The starting design was a nanobody against CheW, a purine-binding chemotaxis protein from Clostridiaceae.

Target sequence: MNGKALTFFINEKMFGLDIKLVKEISRKVEFSEVPDSDPNIVGLMNLRGQVVTLFRLSNILELESSSQNDESACIILKALPNQPHQIGFLIDRTGDVVDIQDGWCEKTPANVEEVKSEYIKEVVKLDNKLLLMLDTDVVFDTQ

Starting nanobody: QVQLVESGGGLVQPGRSLRLSCAASGYPFEFLNMAWYRQAPGKQRELVASIEDDGSTDYADSVKGRFTISRDNGKNTVYLQMNSLKPEDTAVYYCNVLGDLYWGQGTQVTVSS

Computed backbone of the complex, before any changes:
């Protein structure tokens, strides 16, 4: 992509998504658990009267998380096509908004560390680290 | 990097008006949800007004009918028009983008005779 990405961390790996998809970030995460729900769903968050389905992204990506510390946050997405409700997800900590140029992007290799390549749109090289751009359509497929 | 600069604060008498401005840089403004918060001495920061990228607005009950949030995407600026000011509106007013991610440095509004 060429534009701006919001970066964030899970298991010390740097992830990103197009900032156009982001509604907001909340560092005060309060939710109600839902019995018998999808194991990847943490619960329901009330964001100023709007119901947000809160996912545990680390579980979806099959990564360990330090989400039990007080520095946990969540990212809330803008309304997605074909989704009746807003979606949010827990992260270990926020990063910054960064500029991405198409020349920095590479095809997702088959063995992107511990993350399945199907969840990653592209990989961006930043200095000495990789930025893994999420494919939110794949990650949050509710079918 | 996103930067937010508030301006337009000051000392005014009750019943008067002020217009706050927040200039955003480092990001295409048209995709941002913007908000104004305020913090009075010894109190928690509270939401005053918000405006989404589609122009939808929301207001705290304490300011409804007196305050108006607006945006000018061509100038990357959000405004807060504050009419019929009361001493209870005295606070530092902060511009905000993306919820808890980016905050301005604040501008002081003091309503006093």
């Amino acid at each position: 992509m060429n534009g701006k990405a919001l970066t964030f961390f899970i298991n010390e790996k740097m992830f990103g998504l197009d900032i156009k998809l982001v509604k907001e970030i909340s560092r005060k995460v309060e939710f109600s658990e839902v019995p018998d729900s999808d194991p990847n769903i943490v619960g329901l968050m009330n964001l100023r009267g709007q119901v947000v389905t809160l996912f545990r992204l680390s579980n979806i990506l099959e990564l360990e998380s330090s989400s039990q510390n007080d520095e946990s946050a969540c990212i809330i997405l803008k309304a997605l096509p074909n989704q009746p409700h807003q979606i949010g997800f827990l992260i270990d900590r926020t990063g910054d908004v960064v500029d991405i140029q198409d020349g920095w992007c590479e095809k997702t290799p088959a063995n992107v560390e511990e993350v399945k390549s199907e969840y990653i749109k592209e990989v961006v090289k930043l200095d000495n680290k990789l930025l893994l751009m999420l494919d939110t359509d794949v990650v949050f497929d509710t079918q | 990097q996103v930067q937010l600069v508030e301006s337009g604060g000051g000392l005014v008498q009750p019943g008067r008006s002020l217009r706050l401005s927040c200039a955003a840089s480092g990001y295409p403004f048209e995709f941002l949800n913007m908000a104004w918060y305020r913090q009075a001495p010894g109190k928690q920061r509270e939401l005053v007004a918000s405006i989404e990228d589609d122009g939808s607005t929301d207001y705290a009950d304490s300011v409804k009918g007196r305050f108006t949030i607006s945006r000018d995407n061509g100038k990357n600026t959000v405004y807060l028009q504050m009419n019929s000011l009361k001493p209870e509106d005295t606070a530092v007013y902060y511009c905000n983008v993306l919820g808890d991610l980016y905050w301005g440095q604040g501008t002081q509004v003091t309503v006093s005779s």

Residues are numbered sequentially along each chain, not by an antibody scheme. All structures, and all verdicts on whether binding rose, fell or held, came from computation rather than measurement.

The binder's CDR3 lay along a target strand, with L98 and D100 making backbone hydrogen bonds to the target's I25, and Y102 reaching the target's V97. In CDR1, Y27, P28 and F31 rested against the target's K4, I19 and K20. In CDR2, E52 and D53 formed salt bridges with the target's K23 and K78, while framework L47 met the target's R48. Each mutant was made from the best design so far, the incumbent, and compared with it.

## Mutant 1: position 98

The substitution L to D at position 98 was predicted to be damaging. This CDR3 leucine had packed against the target's I19, and the mutant could not be placed reliably on the target. A charged side chain probably suited that hydrophobic contact poorly. The starting design remained the incumbent.

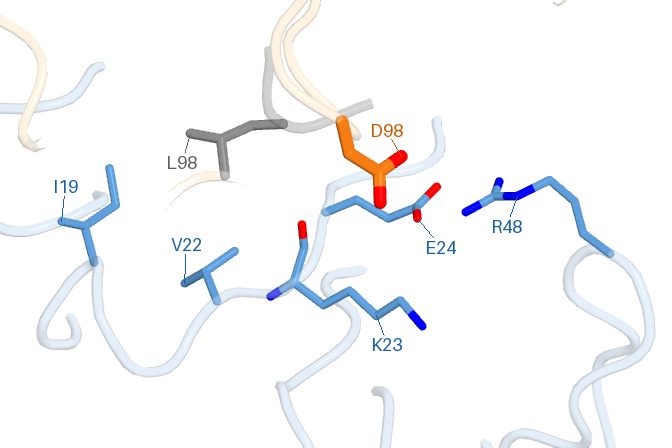
L to D at position 98 is overlaid on the earlier pose near target I19, V22 and E24, with the old side chain gray, the new one orange and target residues blue. The close-ups each come from a single predicted structure, whose polar contacts are dashed; the text goes by what most predictions agree on, which may be fewer bonds.

## Mutant 2: position 100

With D to N at position 100, computed binding went down sharply. The aspartate had lain against the target's S26 and R27, its side chain hydrogen-bonding to the R27 backbone. Asparagine is similar in size but neutral, so the charge or hydrogen-bonding pattern of the carboxylate may have mattered. No dependable pose emerged, and the mutant was dropped.

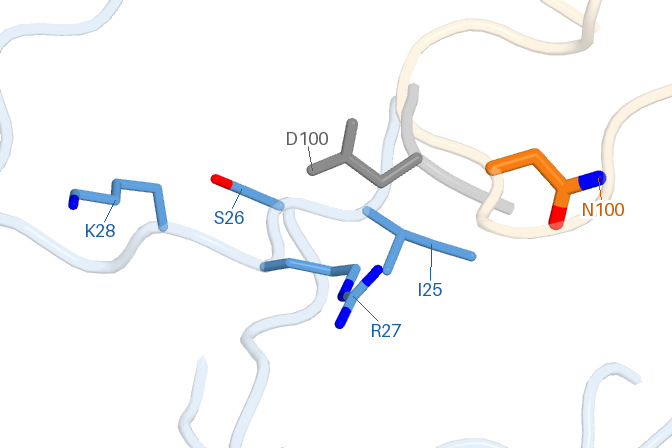
D to N at position 100 is shown with target I25, S26, R27 and K28.

## Mutant 3: positions 28 and 101

Combining P to I at position 28 with L to I at position 101 was expected to reduce affinity. The binder's P28 had touched the target's K4, and its L101 the target's I25. Losing proline's rigidity or moving leucine's branch point could have disturbed the fit, but the pose was uncertain and neither could be singled out. Both were discarded.

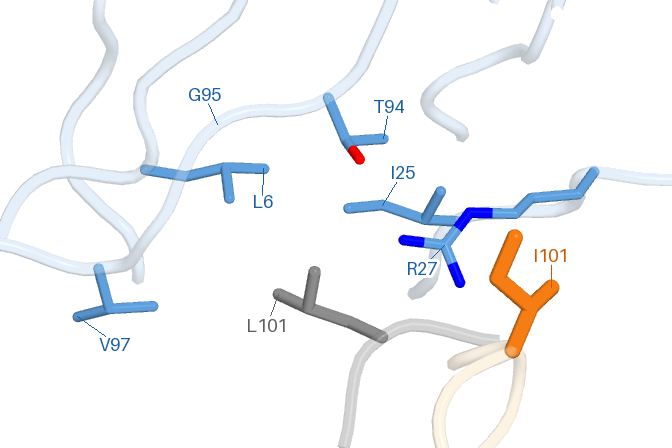
L to I at position 101 is overlaid on the earlier pose near target L6, I25 and T94.

## Mutant 4: positions 99 and 100

G to R at position 99, together with D to Y at position 100, was predicted to be damaging. The glycine had only grazed the target's E24 and I25. The pair added considerable bulk to CDR3 and removed the carboxylate beside the target's R27. It gave no trustworthy pose and was not kept.

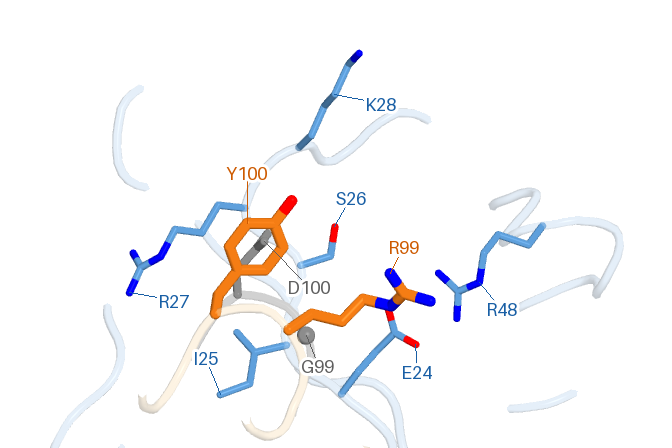
G to R at position 99 and D to Y at position 100 appear with target E24, I25 and R27.

## Mutant 5: position 100

Computed binding went down with D to Y at position 100 alone, so this substitution was harmful even without the neighbouring arginine. The pose was again unresolved. A large ring probably could not reproduce the short hydrogen bond from aspartate to the target's R27 backbone. The incumbent stood.

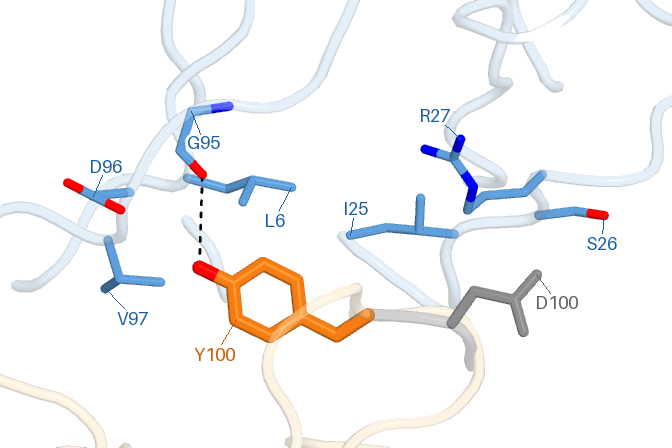
D to Y at position 100 is drawn with target I25, S26 and R27.

## Mutant 6: position 100

D to L at position 100 was expected to reduce affinity. Leucine branches like aspartate, but its side chain cannot hydrogen-bond, which suggested that shape alone was insufficient beside the target's S26 and R27. The mutant had no convincing placement and was set aside.

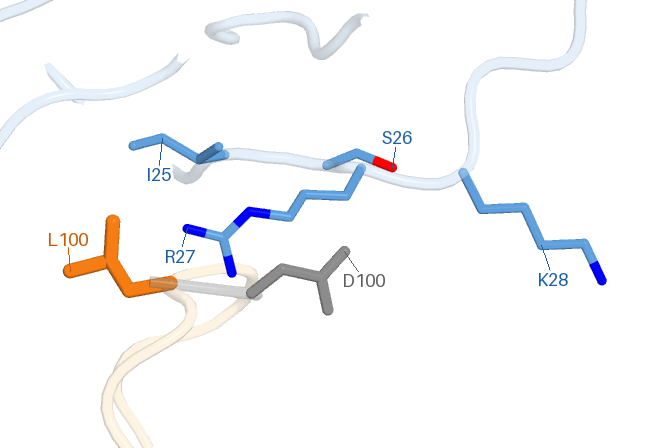
D to L at position 100 is overlaid on the earlier pose beside target S26, R27 and K28.

## Mutant 7: positions 99 and 100

The pairing of G to N at position 99 and D to R at position 100 was predicted to be severely damaging. Reversing the charge next to the target's R27 could have caused repulsion, although no reliable pose was available and the asparagine's share was unknown. Neither was retained.

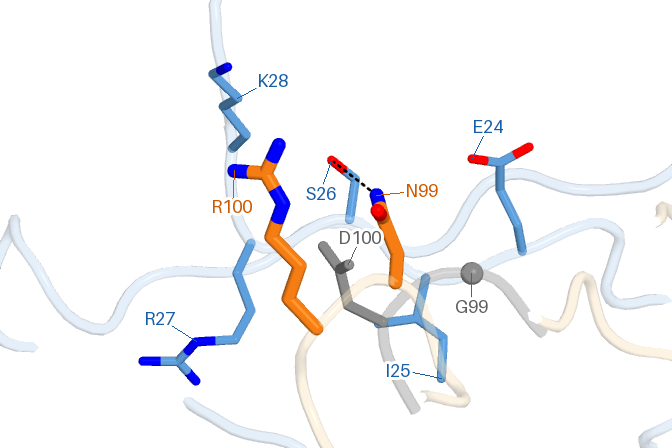
G to N at position 99 and D to R at position 100 are shown with target E24, R27 and K28.

## Mutant 8: position 101

For L to D at position 101, computed binding went down. The leucine had packed on the target's I25, where a carboxylate would probably lose water without gaining a partner. The pose became uncertain, and the starting design stayed the incumbent.

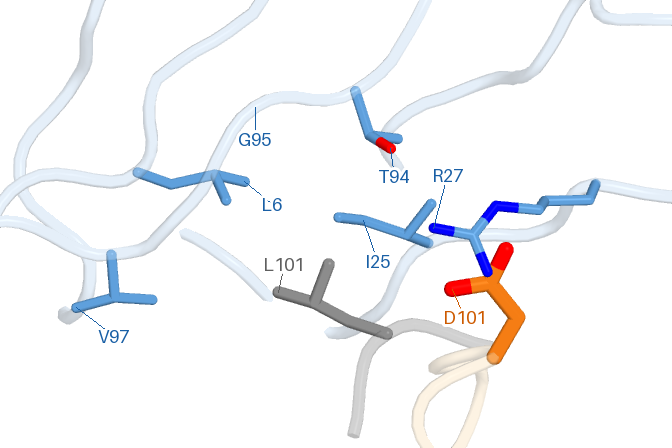
L to D at position 101 is overlaid on the earlier pose near target L6, I25 and V97.

## Mutant 9: positions 27, 30 and 33

Three CDR1 substitutions, Y to W at position 27, E to D at position 30 and N to D at position 33, were together predicted to be advantageous. Tyrosine had packed on the target's K4 and I19, whereas tryptophan spanned the hydrophobic I19 and V97. The binder's D33 turned a glancing contact with the target's K23 into a salt bridge. Position 30 made no lasting contact in either form.

Both the packing and the charge pair were plausible contributors, though neither was isolated. This mutant became the incumbent.

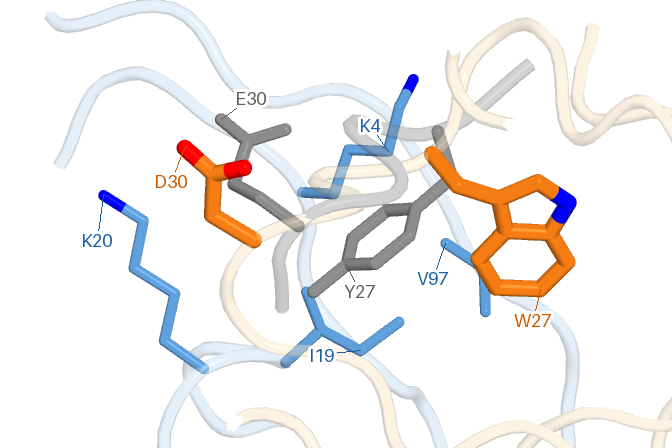
Y to W at position 27 and E to D at position 30 appear with target K4, I19, K20 and V97.

## Mutant 10: position 26

G to N at position 26 was expected to enhance affinity. Both residues hydrogen-bonded through their backbone to the target's K4, so the contacts did not explain the gain. Replacing a flexible glycine might have steadied CDR1. The asparagine was carried forward.

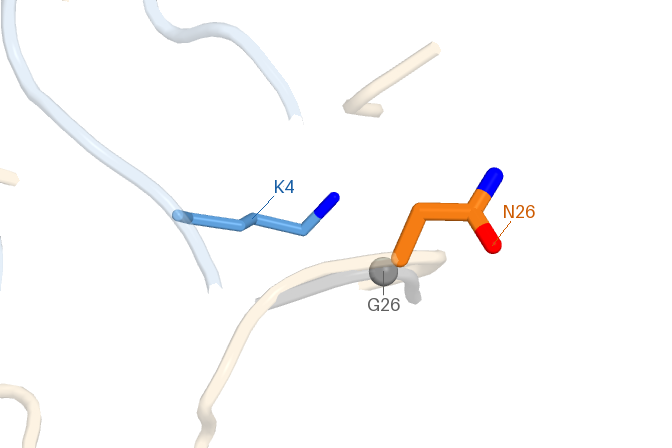
G to N at position 26 is shown beside target K4.

## Mutant 11: positions 99 and 101

Computed binding went up with G to H at position 99 and L to M at position 101. Histidine packed against the target's E24, which glycine had hardly reached. Methionine kept the contacts that leucine made in the incumbent, with the target's I25 and T94, and added L6. Either might have helped by covering more surface, and both entered the new incumbent.

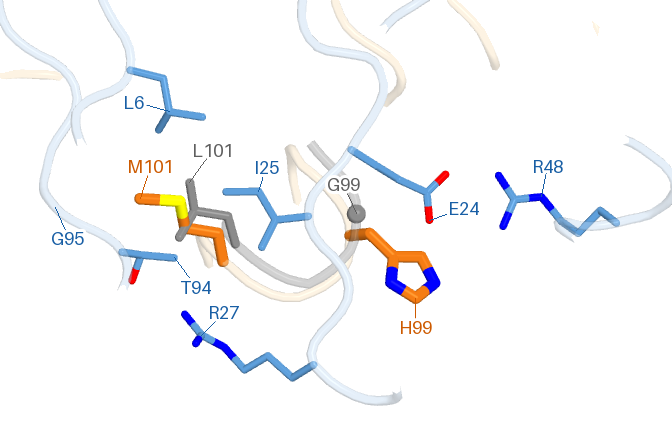
G to H at position 99 and L to M at position 101 are drawn with target L6, E24, I25 and T94.

## Mutant 12: position 101

The reversion M to L at position 101 was predicted to be advantageous. Leucine packed on the target's L6 and I25 but no longer on T94. Elsewhere, the binder's D100 gained packing on the target's I25, while its V2 lost contact with K4 and its Y102 with V97. These mixed shifts offered no clear explanation.

This mutant became the incumbent. It differed from mutant 10 only by H99, so the histidine appeared to be the useful half of the previous pair.

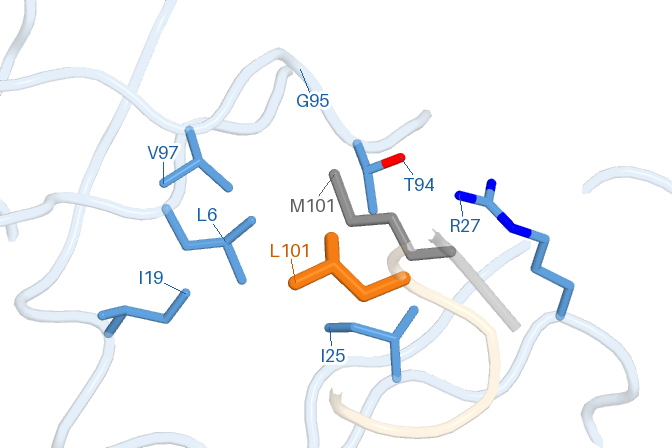
M to L at position 101 appears with target L6, I19, I25 and T94.

## Mutant 13: positions 58 and 98

D to A at position 58, combined with L to V at position 98, was expected to reduce affinity. Position 58, in CDR2, had no persistent target contact before or after. Valine kept the backbone bond to the target's I25 and the packing on E24, but lost I19 and V22, which leucine reached in the incumbent.

The binder's D100 also lost its backbone bond to I25 and its packing on S26, despite gaining a salt bridge with R27. The shorter side chain at 98 was the likelier cause, though it was not tested alone. Both substitutions were dropped.

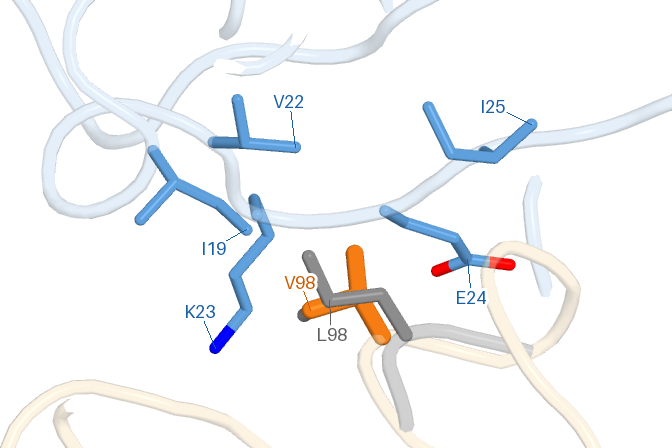
L to V at position 98 is shown with target I19, V22, E24 and I25.

## Mutant 14: positions 33 and 53

With D to L at position 33 and D to G at position 53, computed binding went down steeply. The salt bridges to the target's K23 and K78 both vanished: leucine merely brushed K23 and E24, and glycine held no contact. The binder's N26 and D100 also lost backbone bonds to the target's K4 and I25, respectively. The two charge pairs probably helped seat the binder, but their separate worth was unknown. The incumbent was unchanged.

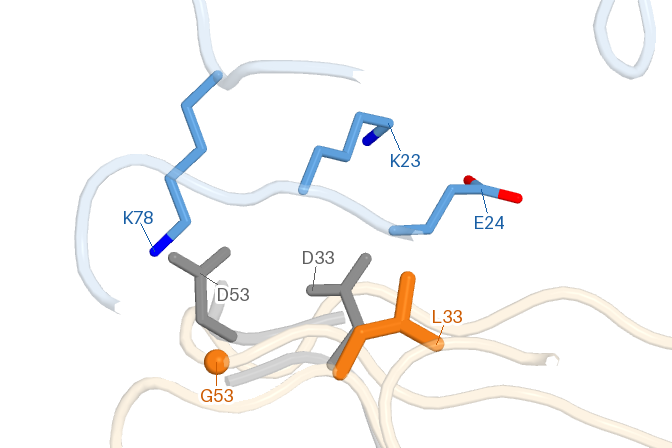
D to L at position 33 and D to G at position 53 appear with target K23, E24 and K78.

## Mutant 15: positions 26, 98 and 100

N to H at position 26, L to G at position 98 and D to F at position 100 were jointly predicted to be highly damaging. Glycine removed the side chain that had covered the target's I19 and V22, and phenylalanine offered no side-chain hydrogen bond to R27. Without a credible pose, the effect of histidine on the bond to the target's K4 was unknown. None was kept.

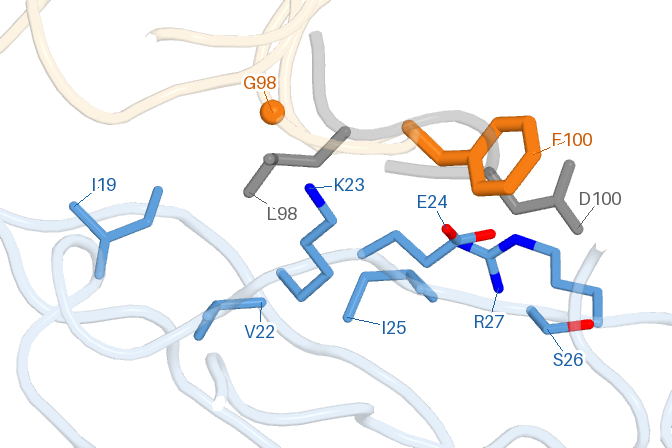
L to G at position 98 and D to F at position 100 are overlaid on the earlier pose with target I19, V22, I25 and R27.

## Mutant 16: positions 98 and 100

L to K at position 98 with D to W at position 100 was expected to reduce affinity greatly. Lysine brought charge to a largely hydrophobic contact, and tryptophan replaced the small acid beside the target's R27. Either could have unseated CDR3, and the binder's placement was left in doubt. The pair was discarded.

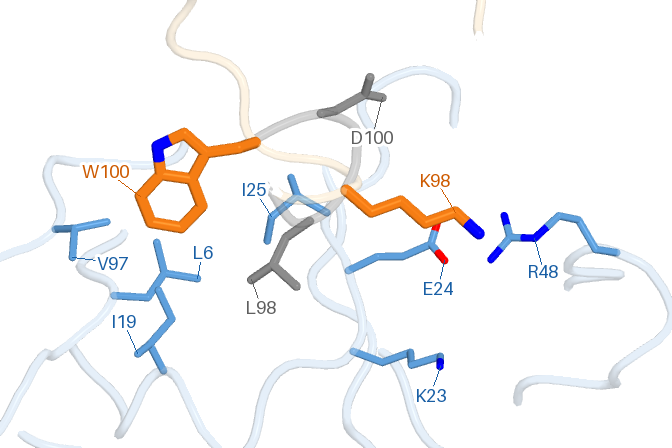
L to K at position 98 and D to W at position 100 are overlaid on the earlier pose with target I19, E24 and I25.

## The resulting design

Mutant 12 was the best overall, with a confidently modelled interface and predicted binding far above that of the start. It carried N26, W27, D30, D33 and H99.

Final sequence: QVQLVESGGGLVQPGRSLRLSCAASNWPFDFLDMAWYRQAPGKQRELVASIEDDGSTDYADSVKGRFTISRDNGKNTVYLQMNSLKPEDTAVYYCNVLHDLYWGQGTQVTVSS

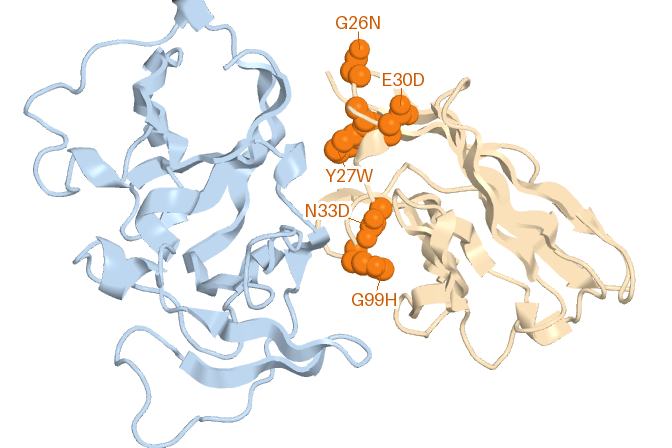
The final complex has the target in pale blue and the binder in pale orange, with side chains that differ from the start as orange spheres.

## What the target wanted

The predictions favored a CDR3 paired backbone to backbone with the target's I25. On the binder, that meant leucine at 98 to reach the target's I19 and V22, histidine at 99 against E24, aspartate at 100 to bond with R27, and leucine at 101 over L6 and I25. Outside CDR3, they favored asparagine at 26 and, on evidence from combined substitutions, tryptophan at 27 over the target's I19 and V97, with acids at 33 and 53 facing K23 and K78. The binder's E52, never varied, also paired with K23.

The predictions argued against replacing the binder's D100, even with asparagine, against putting an acid on the hydrophobic contacts at 98 or 101, and against shortening L98 or removing the acids at 33 and 53 together.